# Editing an antibody against a CesT family chaperone

The target was a CesT family type III secretion system chaperone from an unclassified Hydrogenophaga. The antibody's site on it spanned several strands and the neighboring loops and helices.

Target sequence: MRYAALMHKLFEQTQLDNCQGTARTPHFEVDGTIVGLIPKGDSGLVMYVDLGHQPGNEIQLLEYNARANDEVSGCFVVVPNSGKVAYRFDVPLDALERTPSLPAWLQARVNQARTALASA

Starting antibody Fv: VH: QVQLQESGPGLVKPSETLSLTCAVSGYSIDDDYDWGWIRQPPGKGLEWIGSINSYGNTYYNPSLKSRVTISVDTSKNQFSLKLSSVTAADTAVYYCAGQGLFYFYEENWGQGTLVTVSS VL: QSVLTQPPSVSAAPGQKVTISCSGSSSVIGGNYISWYQQLPGTAPKKLIYDTKNLPSGIPDRFSGSKSGTSATLGITGLQTGDEADYYCGTELSDDTDVFGGGTKLEIK

Predicted starting complex, target first:
């Protein structure tokens, strides 16, 4: 219920109207980057930002995870089969429900993930 | 690599419950995947049965949902299918599959196991 | 009544090209990403196309996907005898469920 309402609000506020968000593998494009928003329980979600292949950087990514102090907590994760990297946020739905502009919030998270990758 | 292997009885009597298990190796069943069951009657097409993801969300084919239960056993790194009140129409090759929640093109299938419903 | 409809079979000679169609309503086809799967005889299906037109790593670019209106299309060029298989389209619906087309048998003769 809350997740579905949030997704409707997101589609109203963005040019993501053509992106089919489903509860199973919802994904869409933000500023040229693939983003996923997956429901987690009744009160949270997980956001993924695709960072593509990052070969040879695993230790640097783990070191970054240990020291990151951003206002929204995120971390690098590695996809087991492909070795691709994403930046994962665990977000309470309350935070998103209070956000006046979901497009701006999503862009800020994409920027955070890009900055984290550049700093690692 | 993520590998999946179906197991369970190859023969089930009508009106009983079909029960299958999928063992997952090379990946934790609790990590960011959607775990599903698909079946294929002999000589026919694919039919999606349902799935369960790492966050506990379950999804069932509307035509089967009254008879289907999919569950996870994290201690054994396995997920399972129960299909109740089977008939001959439930005879099929049953596949388990895993799909990444974000990298949904990351998809792995078991080899499939034939289940025959017969007296 | 199938949500996704495919022709039962298509055939072509080696080296030619073929298309396989997947038809549905404008809301299903226009509103959803389409996947394509190849099932070689005696094997599990393998994903060929995700998000309507994208190739997973290791799939050659002679495979292609597109959609328009009420139809999605798998294209295969430079046909090889090893392409003889069943091909399925699939999608995730807005009610959080997956659906497959009925499948198309590709015969190489």
């Amino acid at each position: 219920m809350r997740y579905a309402a949030l997704m409707h609000k997101l589609f109203e506020q963005t040019q993501l109207d053509n992106c089919q968000g489903t509860a199973r593998t919802p994904h869409f494009e933000v500023d040229g980057t693939i983003v996923g928003l997956i429901p987690k329980g009744d009160s949270g979600l997980v956001m993924y930002v695709d960072l593509g292949h990052q070969p040879g950087n695993e230790i640097q990514l783990l070191e970054y995870n240990a020291r990151a102090n951003d206002e929204v907590s995120g971390c690098f994760v590695v996809v087991p089969n492909s070795g691709k990297v994403a930046y994962r946020f665990d977000v309470p739905l309350d935070a998103l429900e209070r956000t006046p502009s979901l497009p701006a919030w999503l862009q800020a998270r994409v920027n955070q993930a890009r900055t984290a990758l550049a700093s690692a | 690599q993520v590998q999946l292997q179906e197991s369970g009885p190859g023969l089930v009597k009508p009106s009983e419950t079909l029960s299958l298990t999928c063992a997952v190796s090379g990946y934790s069943i609790d990590d960011d995947y959607d775990w599903g069951w698909i079946r294929q009657p002999p000589g026919k097409g694919l039919e999606w049965i349902g799935s369960i993801n790492s966050y506990g969300n379950t999804y069932y084919n509307p035509s089967l949902k009254s008879r289907v239960t999919i569950s996870v056993d994290t201690s054994k790194n396995q997920f399972s299918l129960k299909l109740s009140s089977v008939t001959a129409a439930d005879t099929a090759v049953y596949y388990c599959a895993g799909q990444g929640l974000f990298y949904f093109y990351e998809e792995n299938w078991g080899q499939g196991t034939l289940v025959t419903v017969s007296s | 009544q199938s949500v996704l409809t495919q022709p039962p079979s298509v055939s072509a000679a080696p080296g030619q090209k073929v298309t396989i169609s997947c038809s549905g309503s404008s809301s299903v086809i226009g509103g959803n990403y389409i996947s394509w799967y190849q099932q070689l005889p005696g094997t599990a299906p393998k994903k060929l196309i995700y998000d309507t037109k994208n190739l997973p790593s290791g799939i050659p670019d002679r495979f292609s996907g597109s959609k328009s209106g009420t139809s999605a299309t798998l294209g295969i060029t430079g046909l090889q005898t090893g392409d003889e298989a069943d091909y399925y389209c699939g999608t995730e619906l807005s009610d959080d469920t997956d659906v497959f087309g009925g499948g198309t048998k590709l015969e190489i003769k």

Residues are numbered sequentially along each chain, without an antibody numbering scheme. All structures and binding effects described here were predicted by computer, and none was measured in a laboratory.

## Trial 1: Heavy-chain Y33L/Y59R

In the starting design, heavy-chain Y33 hydrogen-bonded to target N81, and heavy-chain Y59 lay against target R24. With both replaced, predicted binding was far weaker. The variant could not be placed reliably, though repulsion between the new arginine and R24 was one plausible cause.

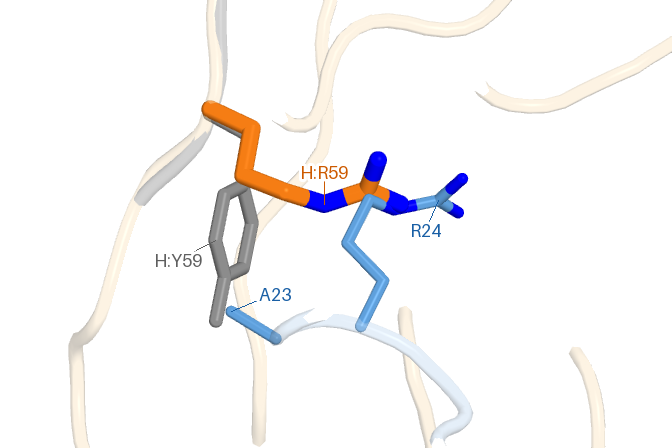
Heavy-chain Y59R overlaid on the earlier pose near target A23 and R24, with the old side chain gray, the new one orange and target residues blue. In every panel, a dashed line is a polar contact in that particular model; the text goes by what most predictions agree on, which may be fewer bonds.

## Trial 2: Heavy-chain Y55M/F102S

Heavy-chain Y55 touched target I38, K40 and V46 and hydrogen-bonded to Y48 and R88, while heavy-chain F102 covered target I34 to G36 and Y48 to D50. The variant ranked far lower. Its pose was uncertain, perhaps because losing both rings removed too much nonpolar contact with the strands.

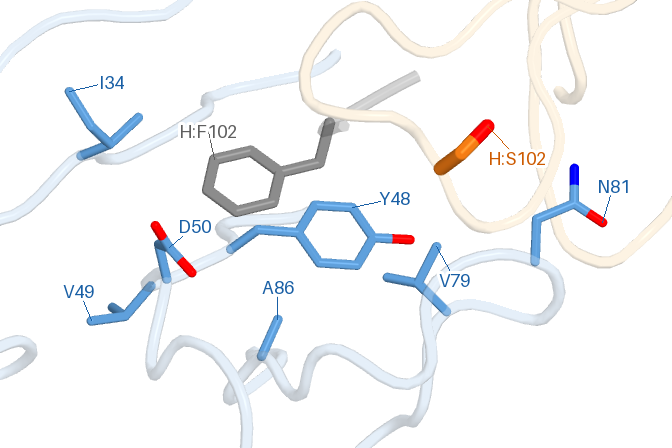
Heavy-chain F102S overlaid on the earlier pose, near target I34, Y48, D50 and V79.

## Trial 3: Heavy-chain Y55W and light-chain D98W

Tryptophans replaced heavy-chain Y55, beside target I38, and light-chain D98, which formed a salt bridge with target R24. Computed binding went down. W55 kept the packing but lost the tyrosine's hydrogen bonds, and W98 found no lasting partner. Either polar loss could have been responsible.

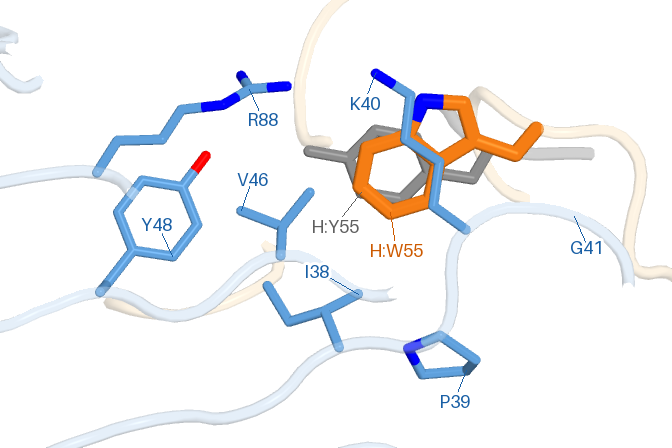
Heavy-chain Y55W among target I38, K40, V46, Y48 and R88.

## Trial 4: Heavy-chain F102L and light-chain D95Q

Heavy-chain F102 spread across the strands around target Y48, whereas light-chain D95 had no consistent contact. The modelled interface improved, making this the best design so far. L102 touched only Y48, but Q95 settled against target A23 and R24, with a hydrogen bond from its backbone to R24. That new grip on the loop may have outweighed the leucine's smaller footprint.

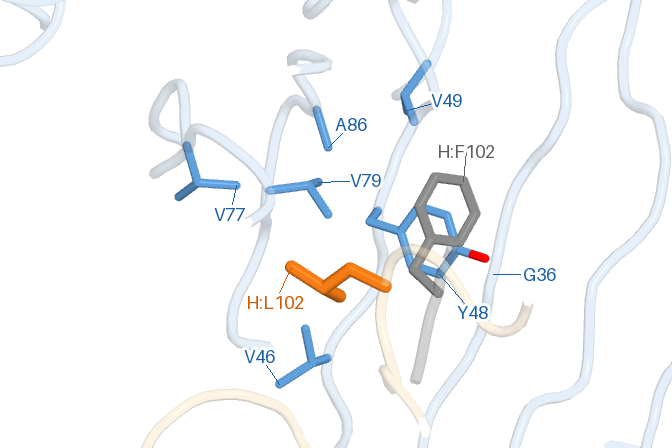
Heavy-chain F102L near target G36, Y48 and V79.

## Trial 5: Light-chain G31S/Q95S

Light-chain G31 grazed target C19 and Q20, and light-chain Q95 leaned on target A23 and R24. Serines at both positions left predicted binding about the same and were not kept. S31 stayed peripheral, while the S95 backbone bonded to target T22 and R24, suggesting that glutamine's long side chain was dispensable.

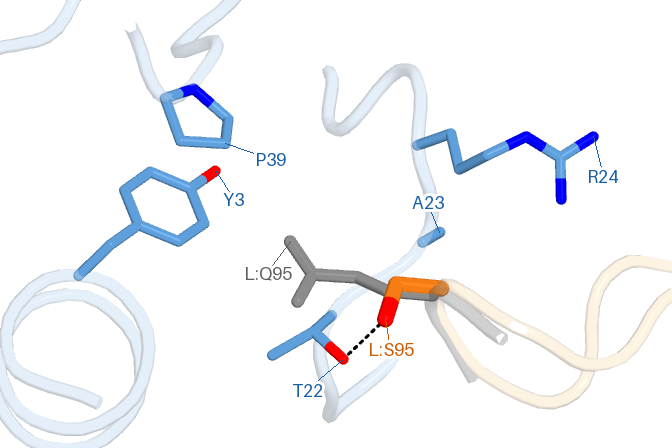
Light-chain Q95S beside target T22, A23 and R24.

## Trial 6: Heavy-chain N53Y/Y103Q and light-chain L55R

Heavy-chain N53 brushed target P39, and heavy-chain Y103 hydrogen-bonded to target D50 while touching V79 and K84. Light-chain L55 had no stable partner. The modelled interface deteriorated sharply. The pose shifted, with Y53 meeting target R24 and T25, Q103 touching target S82, and R55 still unengaged. Heavy-chain D32 lost its salt bridge to target R88. Added bulk at position 53 may have displaced the antibody, but it was not tested alone.

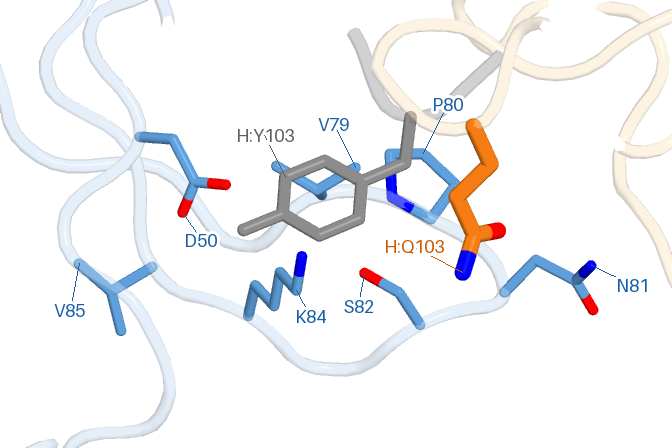
Heavy-chain Y103Q near target D50, V79, S82 and K84.

## Trial 7: Heavy-chain Y55F and light-chain G31E

Heavy-chain Y55 rested on target I38, K40 and V46, while light-chain G31 skimmed target C19 and Q20. The ranking hardly moved, and neither edit was carried forward. F55 preserved that packing and touched target R88, while E31 only grazed target N18. The ring at position 55 apparently mattered more than its hydroxyl.

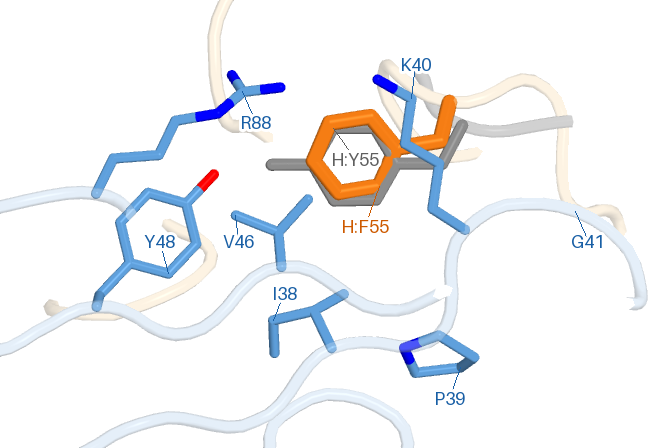
Heavy-chain Y55F among target I38, K40, V46 and R88.

## Trial 8: Heavy-chain L102Y and light-chain Y33F

Heavy-chain L102 contacted target Y48, and light-chain Y33 contacted target Q20, G21 and H27. Predicted binding was weaker after the exchange. Y102 additionally reached target V77, V79 and A86, and F33 lay against target N18 and H27. However, heavy-chain Y103 lost hold of target D50 and K84, possibly crowded by its larger neighbor.

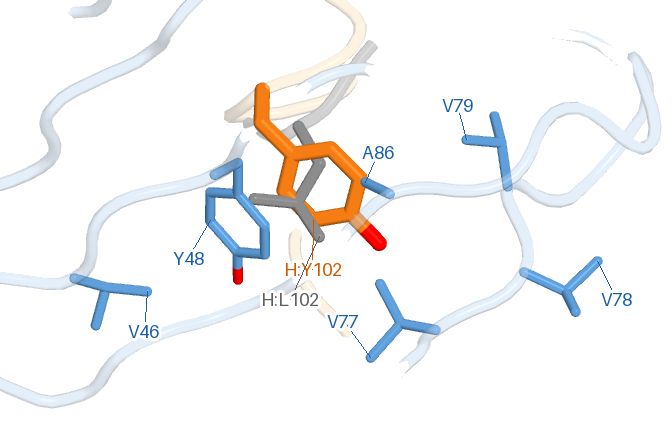
Heavy-chain L102Y near target Y48, V77, V79 and A86.

## Trial 9: Heavy-chain F104W and light-chain Q95D

Heavy-chain F104 sat against target T25 and H27, and light-chain Q95 held target A23 and R24. This pair of edits ranked lower. W104 extended to target I34 and Y48 and hydrogen-bonded to H27, but D95 disengaged and heavy-chain Y103 lost target D50. Those losses may have outweighed the broader ring's gains.

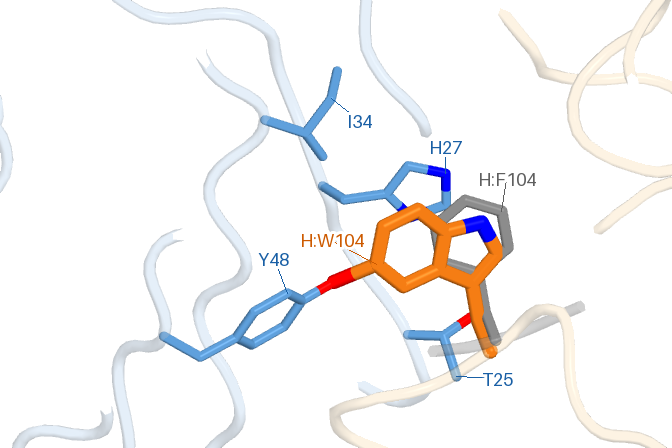
Heavy-chain F104W beside target T25, H27, I34 and Y48.

## Trial 10: Light-chain G31L/Q95D

Light-chain Q95, on target A23 and R24, again became aspartate, this time with a leucine replacing the lightly engaged light-chain G31. Computed binding went down. Neither new residue held on to the target. Together with trial 9, this suggested that aspartate suited position 95 poorly, despite the positive R24 nearby.

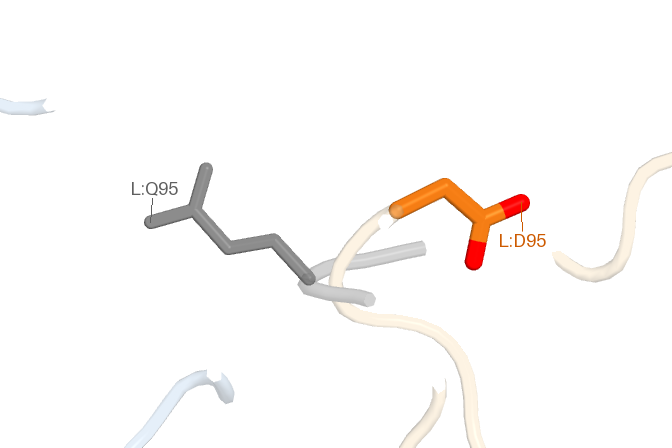
Light-chain Q95D, with the old binder overlaid on the new pose and no target residue close enough to draw.

## Trial 11: Heavy-chain L101I and light-chain G31S

Heavy-chain L101 touched target I38, while light-chain G31 just reached target C19 and Q20. Predicted binding was stronger, and this became the best design so far. I101 contacted target T25, I38 and Y48, while S31 remained marginal. Heavy-chain N53 and Y55 gained hydrogen bonds to the target's P39 backbone and R88, respectively, although light-chain E92 lost its bonds to target R24. Since G31S had brought no evident gain in trial 5, isoleucine's branching near the backbone was the likelier help.

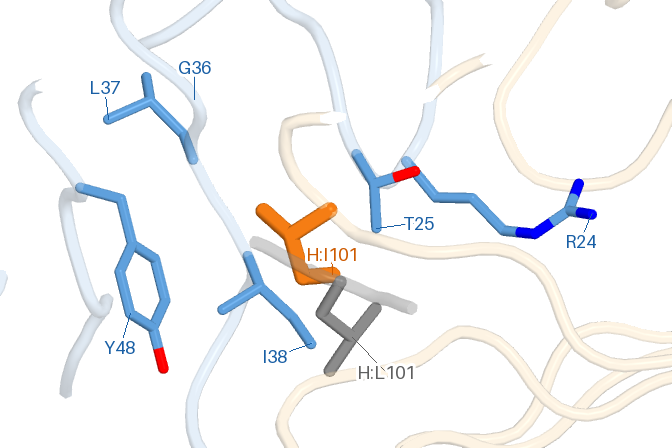
Heavy-chain L101I near target T25, I38 and Y48.

## Trial 12: Heavy-chain L102A/Y105K

Heavy-chain L102 now lay on target V35, Y48 and D50, and heavy-chain Y105 brushed target S82. Computed binding stayed about level, so the edits were not kept. A102 touched target G36, and K105 grazed target T25 and H27. New packing by heavy-chain Y103 and F104 may have compensated for the smaller alanine.

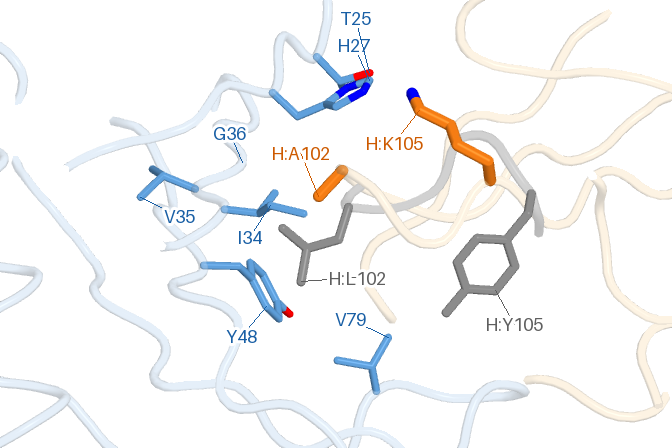
Heavy-chain L102A/Y105K near target T25, H27, G36 and Y48.

## Trial 13: Heavy-chain N57G and light-chain G30F

Heavy-chain N57 fitted against target P39 and G41, hydrogen-bonding to the G41 backbone. Light-chain G30 had no regular contact. The variant ranked far lower. Neither replacement engaged the target, and light-chain Q95 lost contacts with target Y3 and T22. Removing the asparagine's amide may have released an anchor, though adding or removing glycine could also have reshaped either loop.

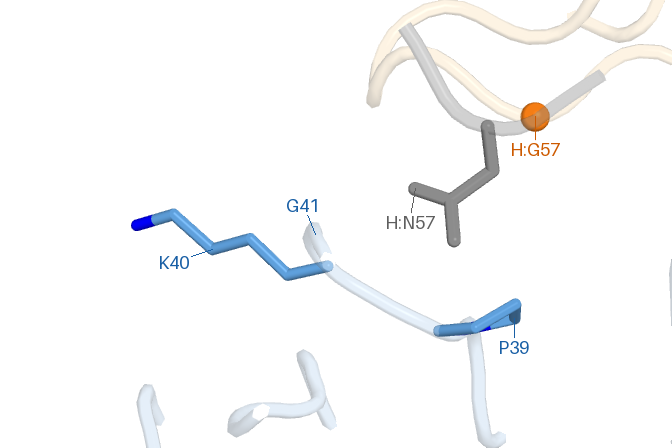
Heavy-chain N57G beside target P39, K40 and G41.

## Trial 14: Heavy-chain Y27N/Y103P/F104W

On the heavy chain, Y27 grazed target N81, Y103 bonded to target D50 and touched V79 and K84, and F104 rested on target H27. The modelled interface improved, and all three edits were kept. N27 and P103 made only glancing contact, but W104 spanned target H27, G36 and Y48. Heavy-chain I101 left target T25 and I38 for V79, while heavy-chain L102 also reached V79 and bonded through its backbone to target S82. Proline may have stiffened the loop into a shape that suited the tryptophan.

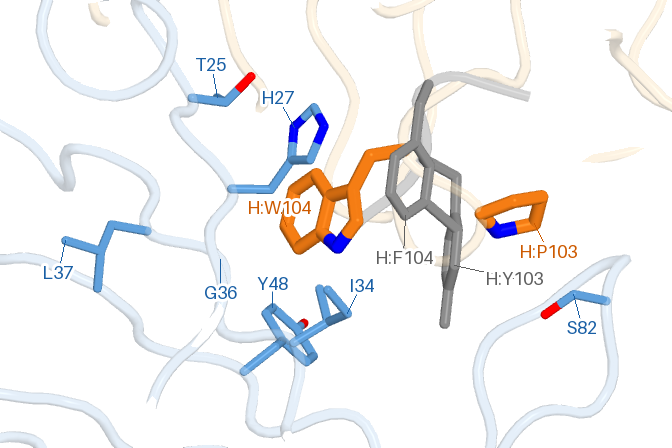
Heavy-chain Y103P/F104W near target H27, G36, Y48 and S82.

## Trial 15: Heavy-chain Y55G and light-chain N32Q/Y33L

Heavy-chain Y55 covered target I38, K40 and V46 and bonded to R88. Light-chain N32 hydrogen-bonded to target T22, and light-chain Y33 touched target C19. Computed binding went down steeply. Q32 kept the T22 bond and L33 contacted target N18 and C19, but G55 scarcely reached the target. The missing ring at position 55 was therefore the likeliest cause.

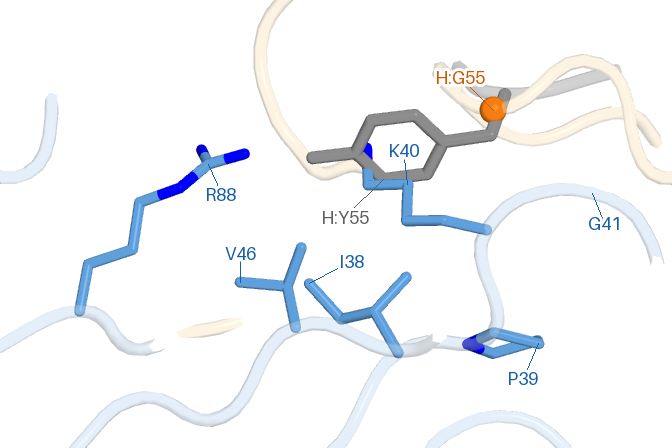
Heavy-chain Y55G near target I38, K40, V46 and R88.

## The resulting design

The best design overall came from trial 14 and ranked far higher than the start. It carried heavy-chain Y27N/L101I/F102L/Y103P/F104W and light-chain G31S/D95Q.

Final sequence: VH: QVQLQESGPGLVKPSETLSLTCAVSGNSIDDDYDWGWIRQPPGKGLEWIGSINSYGNTYYNPSLKSRVTISVDTSKNQFSLKLSSVTAADTAVYYCAGQGILPWYEENWGQGTLVTVSS VL: QSVLTQPPSVSAAPGQKVTISCSGSSSVIGSNYISWYQQLPGTAPKKLIYDTKNLPSGIPDRFSGSKSGTSATLGITGLQTGDEADYYCGTELSQDTDVFGGGTKLEIK

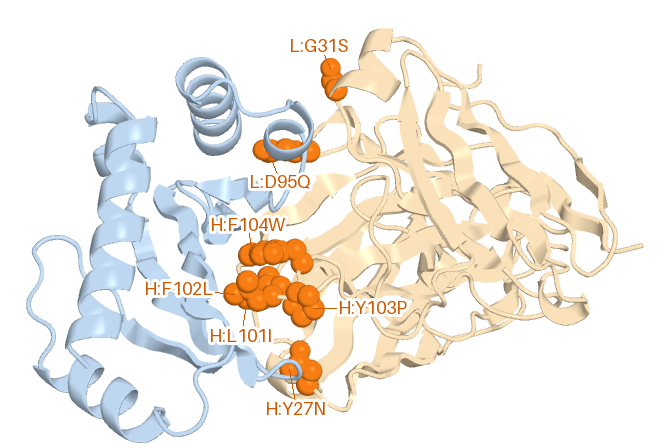
The final complex, with the target pale blue, the binder pale orange and side chains that differ from the start as orange spheres.

## What this target wants from a binder

Because edits always came in groups, preferences at single positions remain inferences. Over the target's strands around Y48 and V79, the predictions favored a nonpolar heavy-chain loop of I101, L102, P103 and W104. Alanine was tolerated at 102, and tryptophan at 104 accompanied a gain only in the design with P103.

Along target I38 to G41, they favored tyrosine or phenylalanine at heavy-chain 55 and a hydrogen-bonding asparagine at heavy-chain 57. Around target T22 to R24, they favored neutral glutamine or serine at light-chain 95. The best design also surrounded target R24 with the ring of heavy-chain Y59 and the acidic heavy-chain D34 and light-chain E92 and D98.

The predictions argued against methionine, tryptophan or glycine at heavy-chain 55, glycine at heavy-chain 57, aspartate at light-chain 95, and new bulk or positive charge beside target R24.